# Shaping an antibody Fv against a Pseudomonas sugar-binding protein

Our target was a sugar-binding protein from Pseudomonas: MQGRLSESINARGEQTHFRYDARGYLIESERPDGRIDRYEVDAAGQLMRYIDPAQKKLQFRYNRSGRVVERLDASG

The starting Fv, with heavy (HC) and light (LC) chains each numbered sequentially, was: VH: EVQLVESGGGLVQPGGSLRLSCAASGFNFLLIFMHWVRQAPGKGLEWVAYILAVGSITSYADSVKGRFTISADTSKNTAYLQMNSLRAEDTAVYYCARDDQDEGFGLAYWGQGTLVTVSS VL: DIQMTQSPSSLSASVGDRVTITCRASQSIGNYLAWYQQKPGKAPKLLIYSASSLHSGVPSRFSGSRSGTDFTLTISSLQPEDFATYYCQQTSSIGSGETFGQGTKVEIK

Co-folded model of the target and the binder:
């Protein structure tokens, strides 16, 4: 899987780690402090929901051509 | 602390291309919506595009779709706007901005703007 | 596509006046509306987010409200530094059409 990023390092040398599903889509990242971001994707790999470490949600809706038509924050 | 600095503006002929950059500092770029908003001389604000680097989520105004491409390089904490097939009506100050995800996607942080002039 | 219709396009008022600017969305956007202030030669400044929430550092004389698809920015007692142009923006589905109103220029009489 060319170009799959398993970690990144910021200017302070702190690491973020990335985890992917079997299809190669990002599903999780671990921040330098160990806290977890989660990503839920549809069958086409389009991001449907992002969940931050405090369980706040960011959600997306797409039309049939794959264009984002709505985004919602945790407060709706 | 949070800073956004645009660059790459200038004079270009109709049909030409130009790439704008927005260098970001003071925050983690990966999980933040970055926007381009433009303002033609004497006119109002026009939203152009946004990107969320994680998941490569992009959106474009109809006026620029097919001609402009927004992208991000998370290793450089920089967003880009590639502008192709430029027209006179694309003449504007181009701002980059980030929304505040805790503030209803309001654009809480703005750069200083970079001027793009499209004329022969 | 969502159209944001802002009114008036300009107004003149005296220091101390109550000023009201309105913005109408062509379809429901919930509370996903922001208000901005812009002074000549400067980038816009966020005033109100989520229709009625005051952004940090913004004076309390600014307030926002919503009735259905009608949104209002109110300045309760206009100050000399409030001379600016004000914009509304829908923030829910930015990529489907116009996101900003056309602006309201507020001049101190």
């Amino acid at each position: 899987m060319q170009g799959r990023l398993s970690e990144s390092i910021n200017a302070r040398g702190e690491q973020t780690h990335f985890r992917y599903d079997a299809r190669g889509y990002l599903i999780e990242s671990e921040r330098p402090d160990g806290r977890i971001d989660r990503y839920e994707v549809d069958a086409a790999g389009q991001l449907m929901r992002y969940i931050d470490p405090a369980q706040k949600k960011l959600q997306f809706r797409y039309n049939r051509s794959g264009r984002v038509v709505e985004r919602l924050d945790a407060s709706g | 602390e949070v800073q956004l600095v645009e660059s790459g503006g200038g004079l270009v002929q109709p049909g030409g291309s130009l790439r704008l950059s927005c260098a970001a500092s003071g925050f983690n770029f990966l999980l933040i919506f970055m926007h381009w908003v433009r303002q033609a001389p004497g006119k109002g604000l026009e939203w152009v595009a946004y990107i969320l680097a994680v998941g490569s989520i992009t959106s474009y105004a109809d006026s620029v779709k097919g001609r402009f491409t927004i992208s991000a390089d998370t290793s450089k904490n920089t967003a880009y706007l590639q502008m192709n097939s430029l027209r006179a009506e694309d003449t504007a100050v181009y701002y980059c901005a980030r929304d505040d995800q805790d503030e209803g996607f309001g654009l809480a942080y703005w750069g200083q703007g970079t001027l793009v002039t499209v004329s022969s | 596509d969502i159209q944001m219709t802002q009114s008036p396009s300009s107004l003149s008022a005296s220091v101390g006046d109550r000023v009201t600017i309105t913005c109408r969305a062509s379809q429901s956007i919930g509370n996903y509306l922001a208000w901005y202030q812009q002074k000549p030669g400067k980038a816009p400044k966020l005033l109100i987010y989520s229709a009625s929430s005051l952004h940090s550092g913004v004076p309390s004389r600014f307030s926002g409200s919503r009735s259905g698809t009608d949104f209002t920015l109110t300045i309760s007692s206009l100050q000399p530094e409030d001379f600016a142009t004000y914009y509304c923006q829908q923030t829910s589905s930015i990529g489907s059409g116009e996101t900003f109103g056309q602006g309201t220029k507020v001049e101190i009489k």

Nobody measured binding here; every structure and outcome was a computer prediction.

## Round 1: HC F105W

For the HC F105W variant, the predicted strength of binding shrank. In the starting design, our first template, HC Phe105 of CDR-H3 nestled against target Leu58, Arg71, Leu72 and Asp73. With tryptophan, the Fv could not be placed reliably, perhaps because the larger ring did not fit.

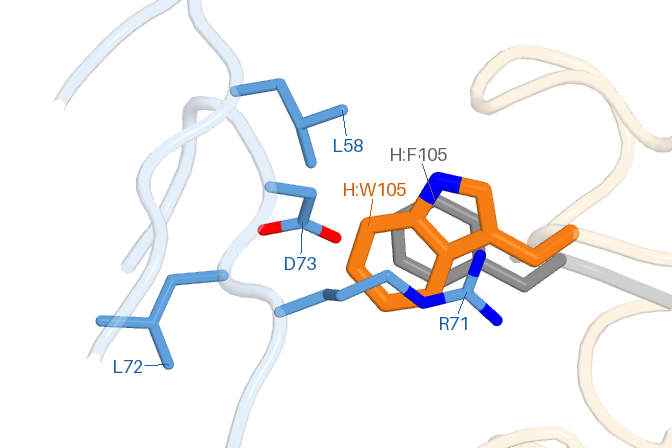
HC F105W, with the old side chain gray, the new one orange, and target Leu58, Arg71, Leu72 and Asp73 blue. These views use one predicted model apiece and draw its polar contacts as dashes; some don't hold up in repeat predictions, and the text doesn't count them.

## Round 2: HC F105P

With HC F105P, the binder was predicted to grip the target worse. Again, no trustworthy complex emerged. Proline removed the aromatic surface and may also have bent the loop, so the template stood.

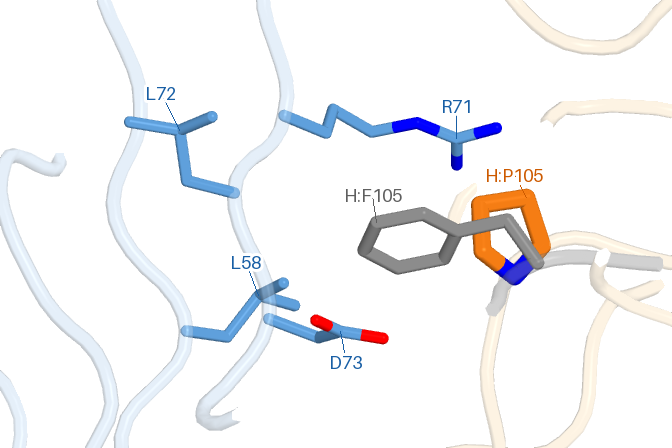
HC F105P beside target Leu58, Arg71, Leu72 and Asp73.

## Round 3: HC F105Y

Now consider HC F105Y, which tended to worsen modelled binding. Tyrosine added only a hydroxyl, yet the binding geometry became uncertain. The site seemed to suit a plain, nonpolar ring, and phenylalanine stayed.

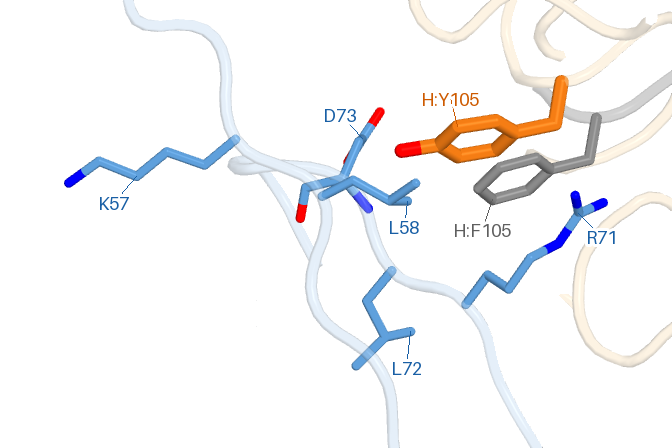
HC F105Y beside target Lys57, Leu58, Arg71, Leu72 and Asp73.

## Round 4: HC G55Y

The computed verdict on HC G55Y was that it seemed to help binding. HC Gly55, in CDR-H2, had made no lasting contact. Tyrosine lay against target Leu26, Tyr39, Val41 and Leu47 and hydrogen-bonded to the Leu26 backbone.

There was a price: HC Phe33, HC Ile57 and LC Tyr32 let go of target Leu58, Phe60 and Gly76, respectively. Covering a hydrophobic patch apparently outweighed that, and this variant became the template.

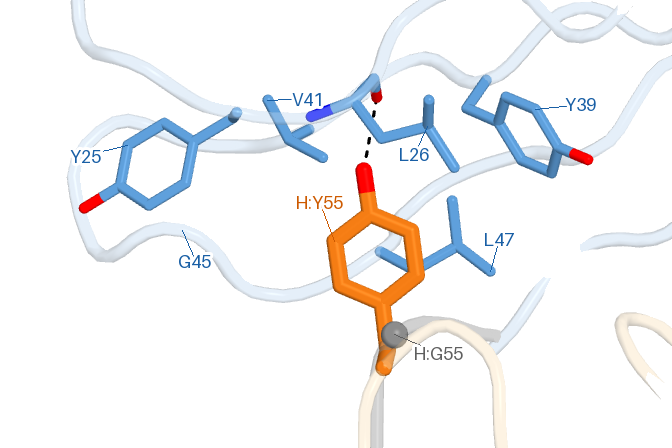
HC G55Y among target Tyr25, Leu26, Tyr39, Val41, Gly45 and Leu47.

## Round 5: HC Y50L

For the HC Y50L variant, expected affinity fell. HC Tyr50, in CDR-H2, had only grazed target Val68, and leucine found no regular partner. Elsewhere, LC Ile94 gained packing against target Val68 and Val69, but HC Leu31 left the target's own Tyr50, and LC Thr91 and Ser92 lost their backbone hydrogen bonds to target Arg71. The ring may have been bracing its neighbours, and the template kept it.

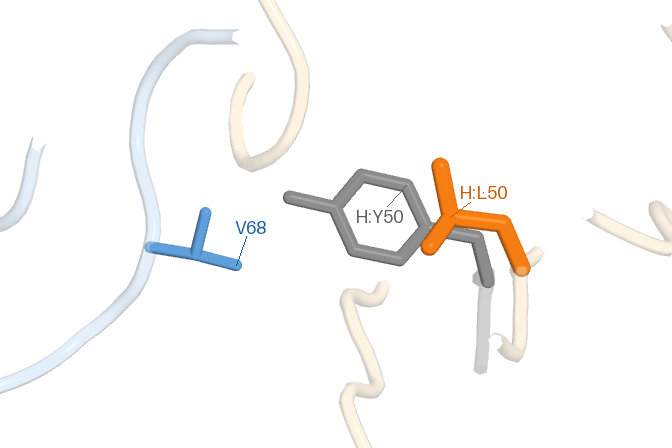
HC Y50L near target Val68.

## Round 6: HC L52S

With HC L52S, the modelled grip was far worse. HC Leu52, also in CDR-H2, had merely brushed target Leu47 and Phe60, yet serine left the Fv without a convincing placement. A small polar group probably suited that greasy surface poorly, and the substitution was dropped.

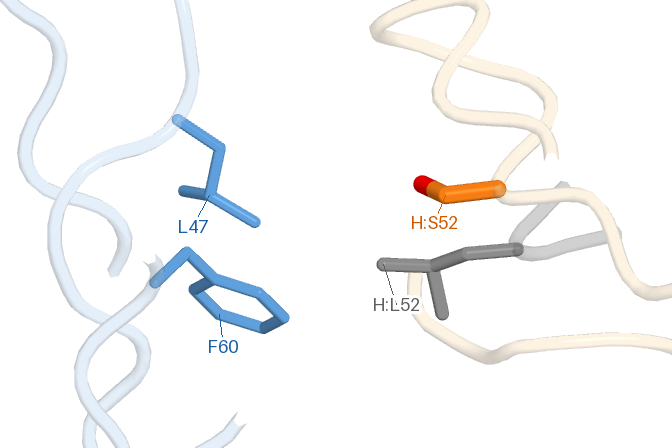
HC L52S near target Leu47 and Phe60.

## Round 7: LC Y32E

Next consider LC Y32E, which greatly worsened predicted binding. In CDR-L1, LC Tyr32 had rested on target Leu72 and Asp73, hydrogen-bonding to the latter's backbone and side chain. Glutamate gave no dependable complex, plausibly because it removed the ring and brought a negative charge toward the aspartate. Tyrosine stayed.

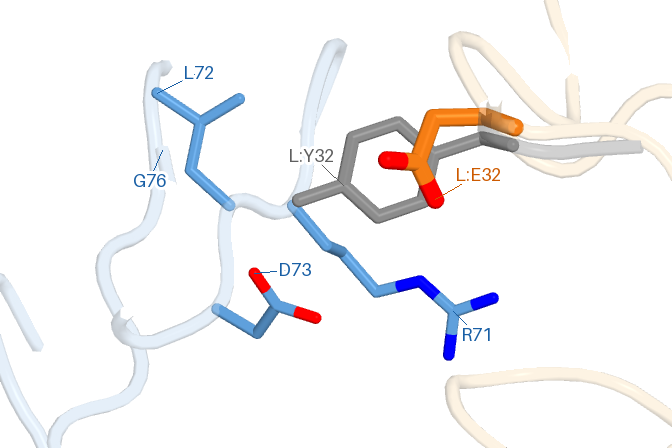
LC Y32E, overlaid on the template's pose, with target Arg71, Leu72, Asp73 and Gly76.

## Round 8: HC L52F

The prediction for HC L52F was that it seemed to aid binding. Where leucine had hardly reached, phenylalanine pressed against target Leu47, Leu58 and Phe60. The contacts lost in round 4 returned, although HC Gln101 slipped off target Leu58. Taken with the serine result, this suggested room for more hydrophobic bulk. The variant became the template.

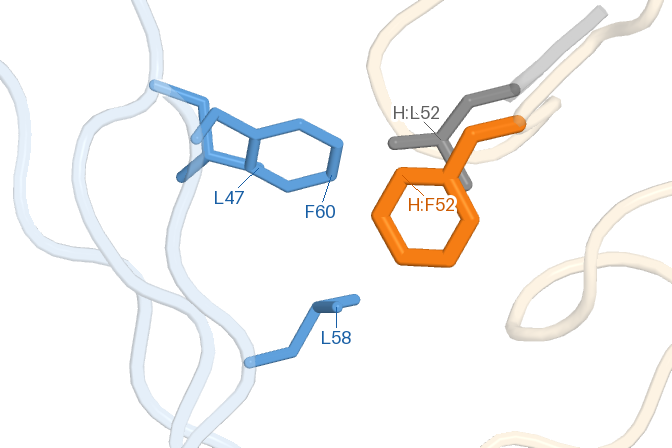
HC L52F beside target Leu47, Leu58 and Phe60.

## Round 9: HC L31F

For the HC L31F variant, computed binding strength grew. In CDR-H1, HC Leu31 had touched target Tyr39 and Tyr50. Phenylalanine kept target Tyr50 and exchanged Tyr39 for Arg31 and Asp37. Flat rings can stack against both tyrosine and arginine, which may explain the gain. This substitution was carried forward too.

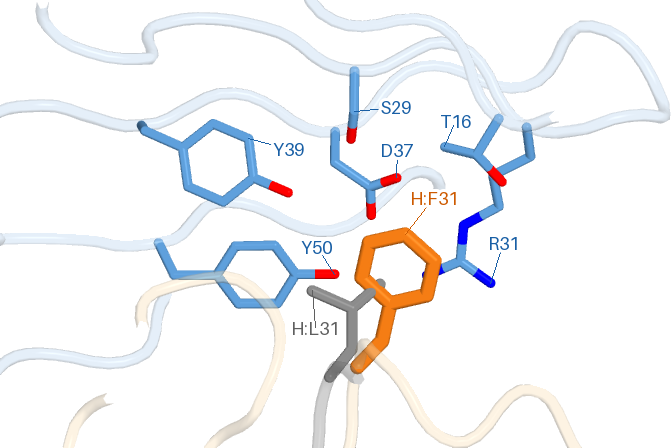
HC L31F with target Thr16, Ser29, Arg31, Asp37, Tyr39 and Tyr50.

## Round 10: HC F52P

With HC F52P, the binder was expected to hold the target far less well. In this template, HC Phe52 sat against target Leu47, Tyr50 and Phe60; with proline, no clear arrangement emerged. Lost packing and a constrained backbone were both plausible causes, and phenylalanine remained.

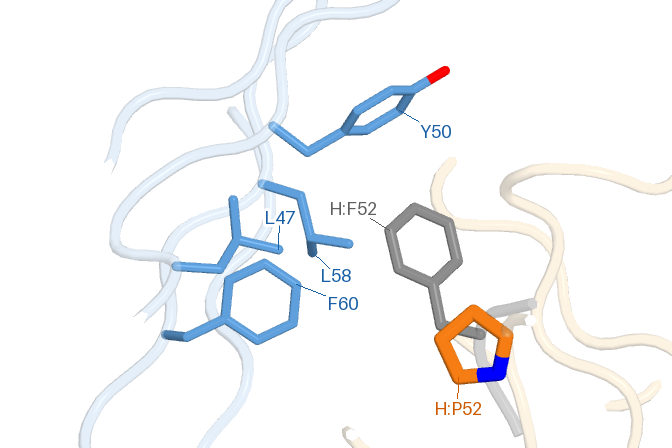
HC F52P beside target Leu47, Tyr50, Leu58 and Phe60.

## Round 11: LC S93G

Consider LC S93G, which tended to leave predicted binding alone. LC Ser93, in CDR-L3, had hydrogen-bonded to the backbone of target Val69. Glycine only skimmed target Val69 and Glu70, but LC Ile94 settled onto that glutamate, perhaps compensating. The template was unchanged.

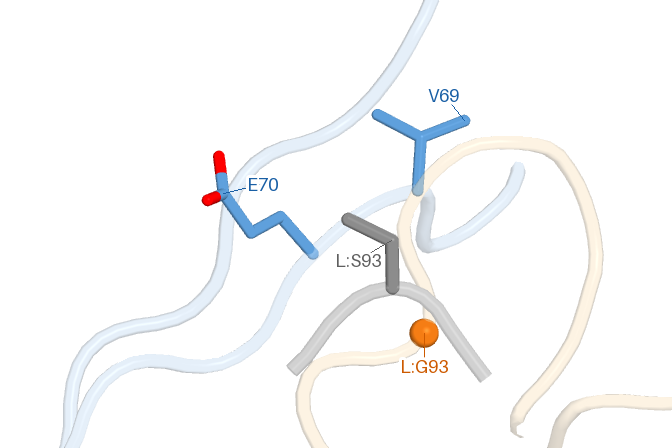
LC S93G near target Val69 and Glu70.

## Round 12: HC F31L, HC F52L and HC D99G

The modelled verdict on HC F31L, F52L and D99G together was that they seemed to hurt binding badly. They removed both recently added phenylalanines and the salt bridge from HC Asp99, in CDR-H3, to target Arg71, leaving no credible complex. Earlier templates had docked with both leucines, which hinted that the salt bridge mattered, though the whole drop could not be assigned to it. None was kept.

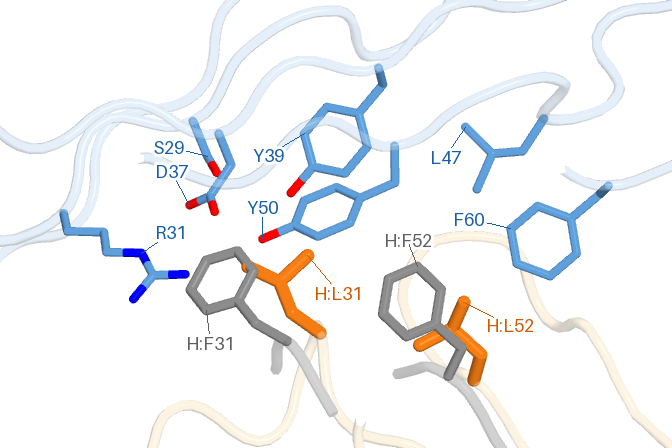
HC F31L and F52L with target Arg31, Asp37, Tyr39, Leu47, Tyr50 and Phe60.

## Round 13: HC I57T, LC S92G and LC S93G

For the variant combining HC I57T, LC S92G and LC S93G, predicted binding strength rose. In CDR-H2, HC Thr57 kept isoleucine's contact with target Phe60 but not Leu47, while HC Phe52 parted from target Phe60.

In CDR-L3, backbone pairing with target Arg71 passed from LC Ser92 to LC Gly93. LC Gly95 gained a backbone hydrogen bond with target Val69, LC Ile94 met target Glu70, and the framework's LC Asp1 formed a salt bridge with target Arg67. Flexible glycines may have let the loop align with the target strand, but no substitution could take sole credit, and LC S93G alone had been neutral. All three entered the template.

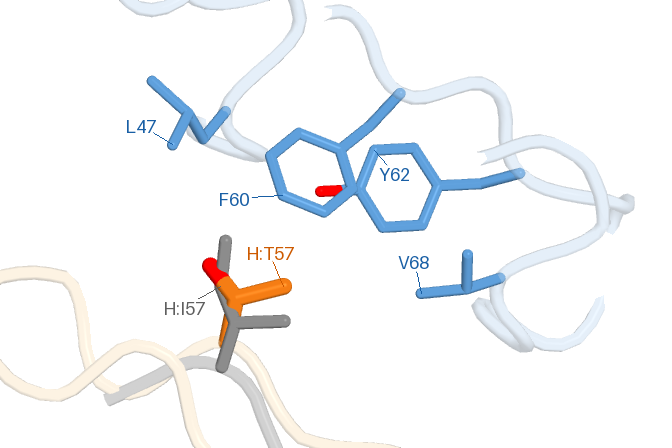
HC I57T with target Leu47, Phe60, Tyr62 and Val68.

## Round 14: LC I94W

With LC I94W, the computed grip was about the same. Isoleucine had leaned on target Glu70, and tryptophan reached Leu72 as well, while LC Ser96 picked up target Arg67. These contacts did not explain the lack of gain. The template kept isoleucine.

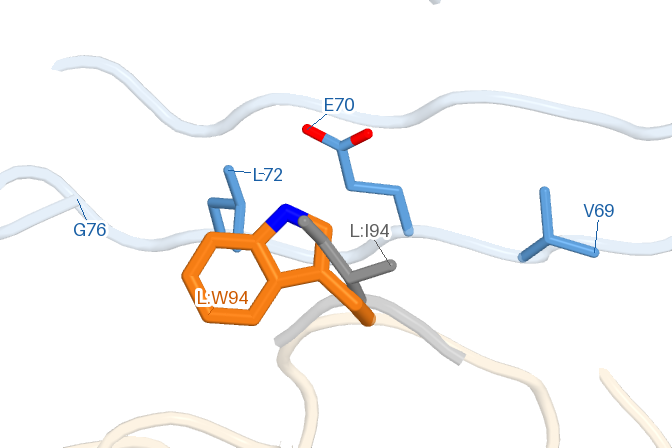
LC I94W with target Val69, Glu70, Leu72 and Gly76.

## Round 15: HC F33W, HC V54P and HC F105I

Take HC F33W, V54P and F105I, which together sharply worsened expected binding. HC Phe33, in CDR-H1, had covered target Leu58, Phe60 and Arg71; HC Val54, in CDR-H2, had met target Tyr39; and HC Phe105 had still occupied its original site. The variant could not be docked with confidence. Disrupted packing was a likely cause, but the effects could not be separated, and all were discarded.

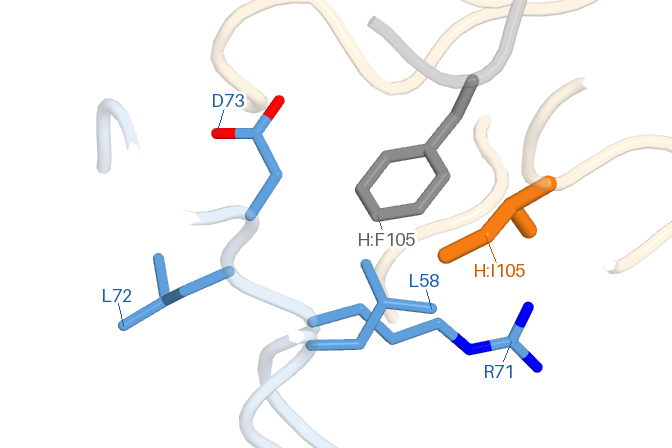
HC F105I beside target Leu58, Arg71, Leu72 and Asp73.

## Round 16: LC T91E

The prediction for LC T91E was that it seemed to hurt binding severely. LC Thr91, in CDR-L3, had only light contact with target Arg71 by then. You might have expected a salt bridge, but glutamate found no stable target partner. Meanwhile, HC Phe31 lost target Tyr50, HC Phe52 lost target Leu58, and HC Asp62 lost its salt bridge to target Arg67. A poorly accommodated charge may have shifted the Fv, and the template stood.

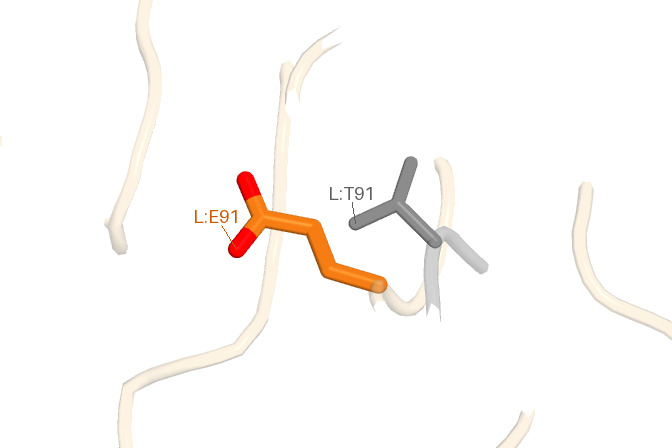
LC T91E, with no target residue near enough to draw.

## What the predictions favored

The best design was the round 13 template, carrying HC L31F, L52F, G55Y and I57T with LC S92G and S93G. It was predicted to bind far better than the start, through a confidently modelled interface.

Its sequence was: VH: EVQLVESGGGLVQPGGSLRLSCAASGFNFLFIFMHWVRQAPGKGLEWVAYIFAVYSTTSYADSVKGRFTISADTSKNTAYLQMNSLRAEDTAVYYCARDDQDEGFGLAYWGQGTLVTVSS VL: DIQMTQSPSSLSASVGDRVTITCRASQSIGNYLAWYQQKPGKAPKLLIYSASSLHSGVPSRFSGSRSGTDFTLTISSLQPEDFATYYCQQTGGIGSGETFGQGTKVEIK

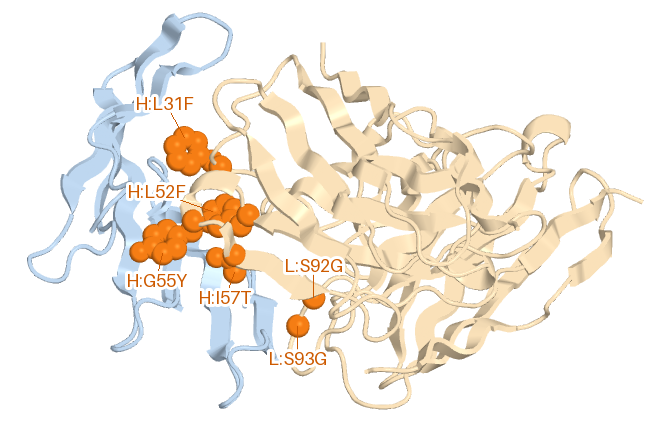
The final complex, with the target pale blue, the binder pale orange and the substituted side chains as orange spheres.

So what did this target want? The predictions favored aromatic rings across its strands: phenylalanine at HC 31 and 52, and tyrosine at HC 55, where packing came with a hydrogen bond. These joined the original HC Phe33, HC Tyr50, HC Phe105 and LC Tyr32, gathered around target Leu58 and Arg71 to Asp73.

The favored design also answered positive charges with acids: HC Asp99 and LC Glu98 for target Arg71, HC Asp102 for target Lys56, and HC Asp62 and LC Asp1 for target Arg67. Glycines at LC 92 and 93 were favored as a package with HC Thr57.

Finally, the predictions argued against serine or proline at HC 52, leucine at HC 50, glutamate at LC 32 or 91, and every replacement tried for HC Phe105, even another aromatic ring.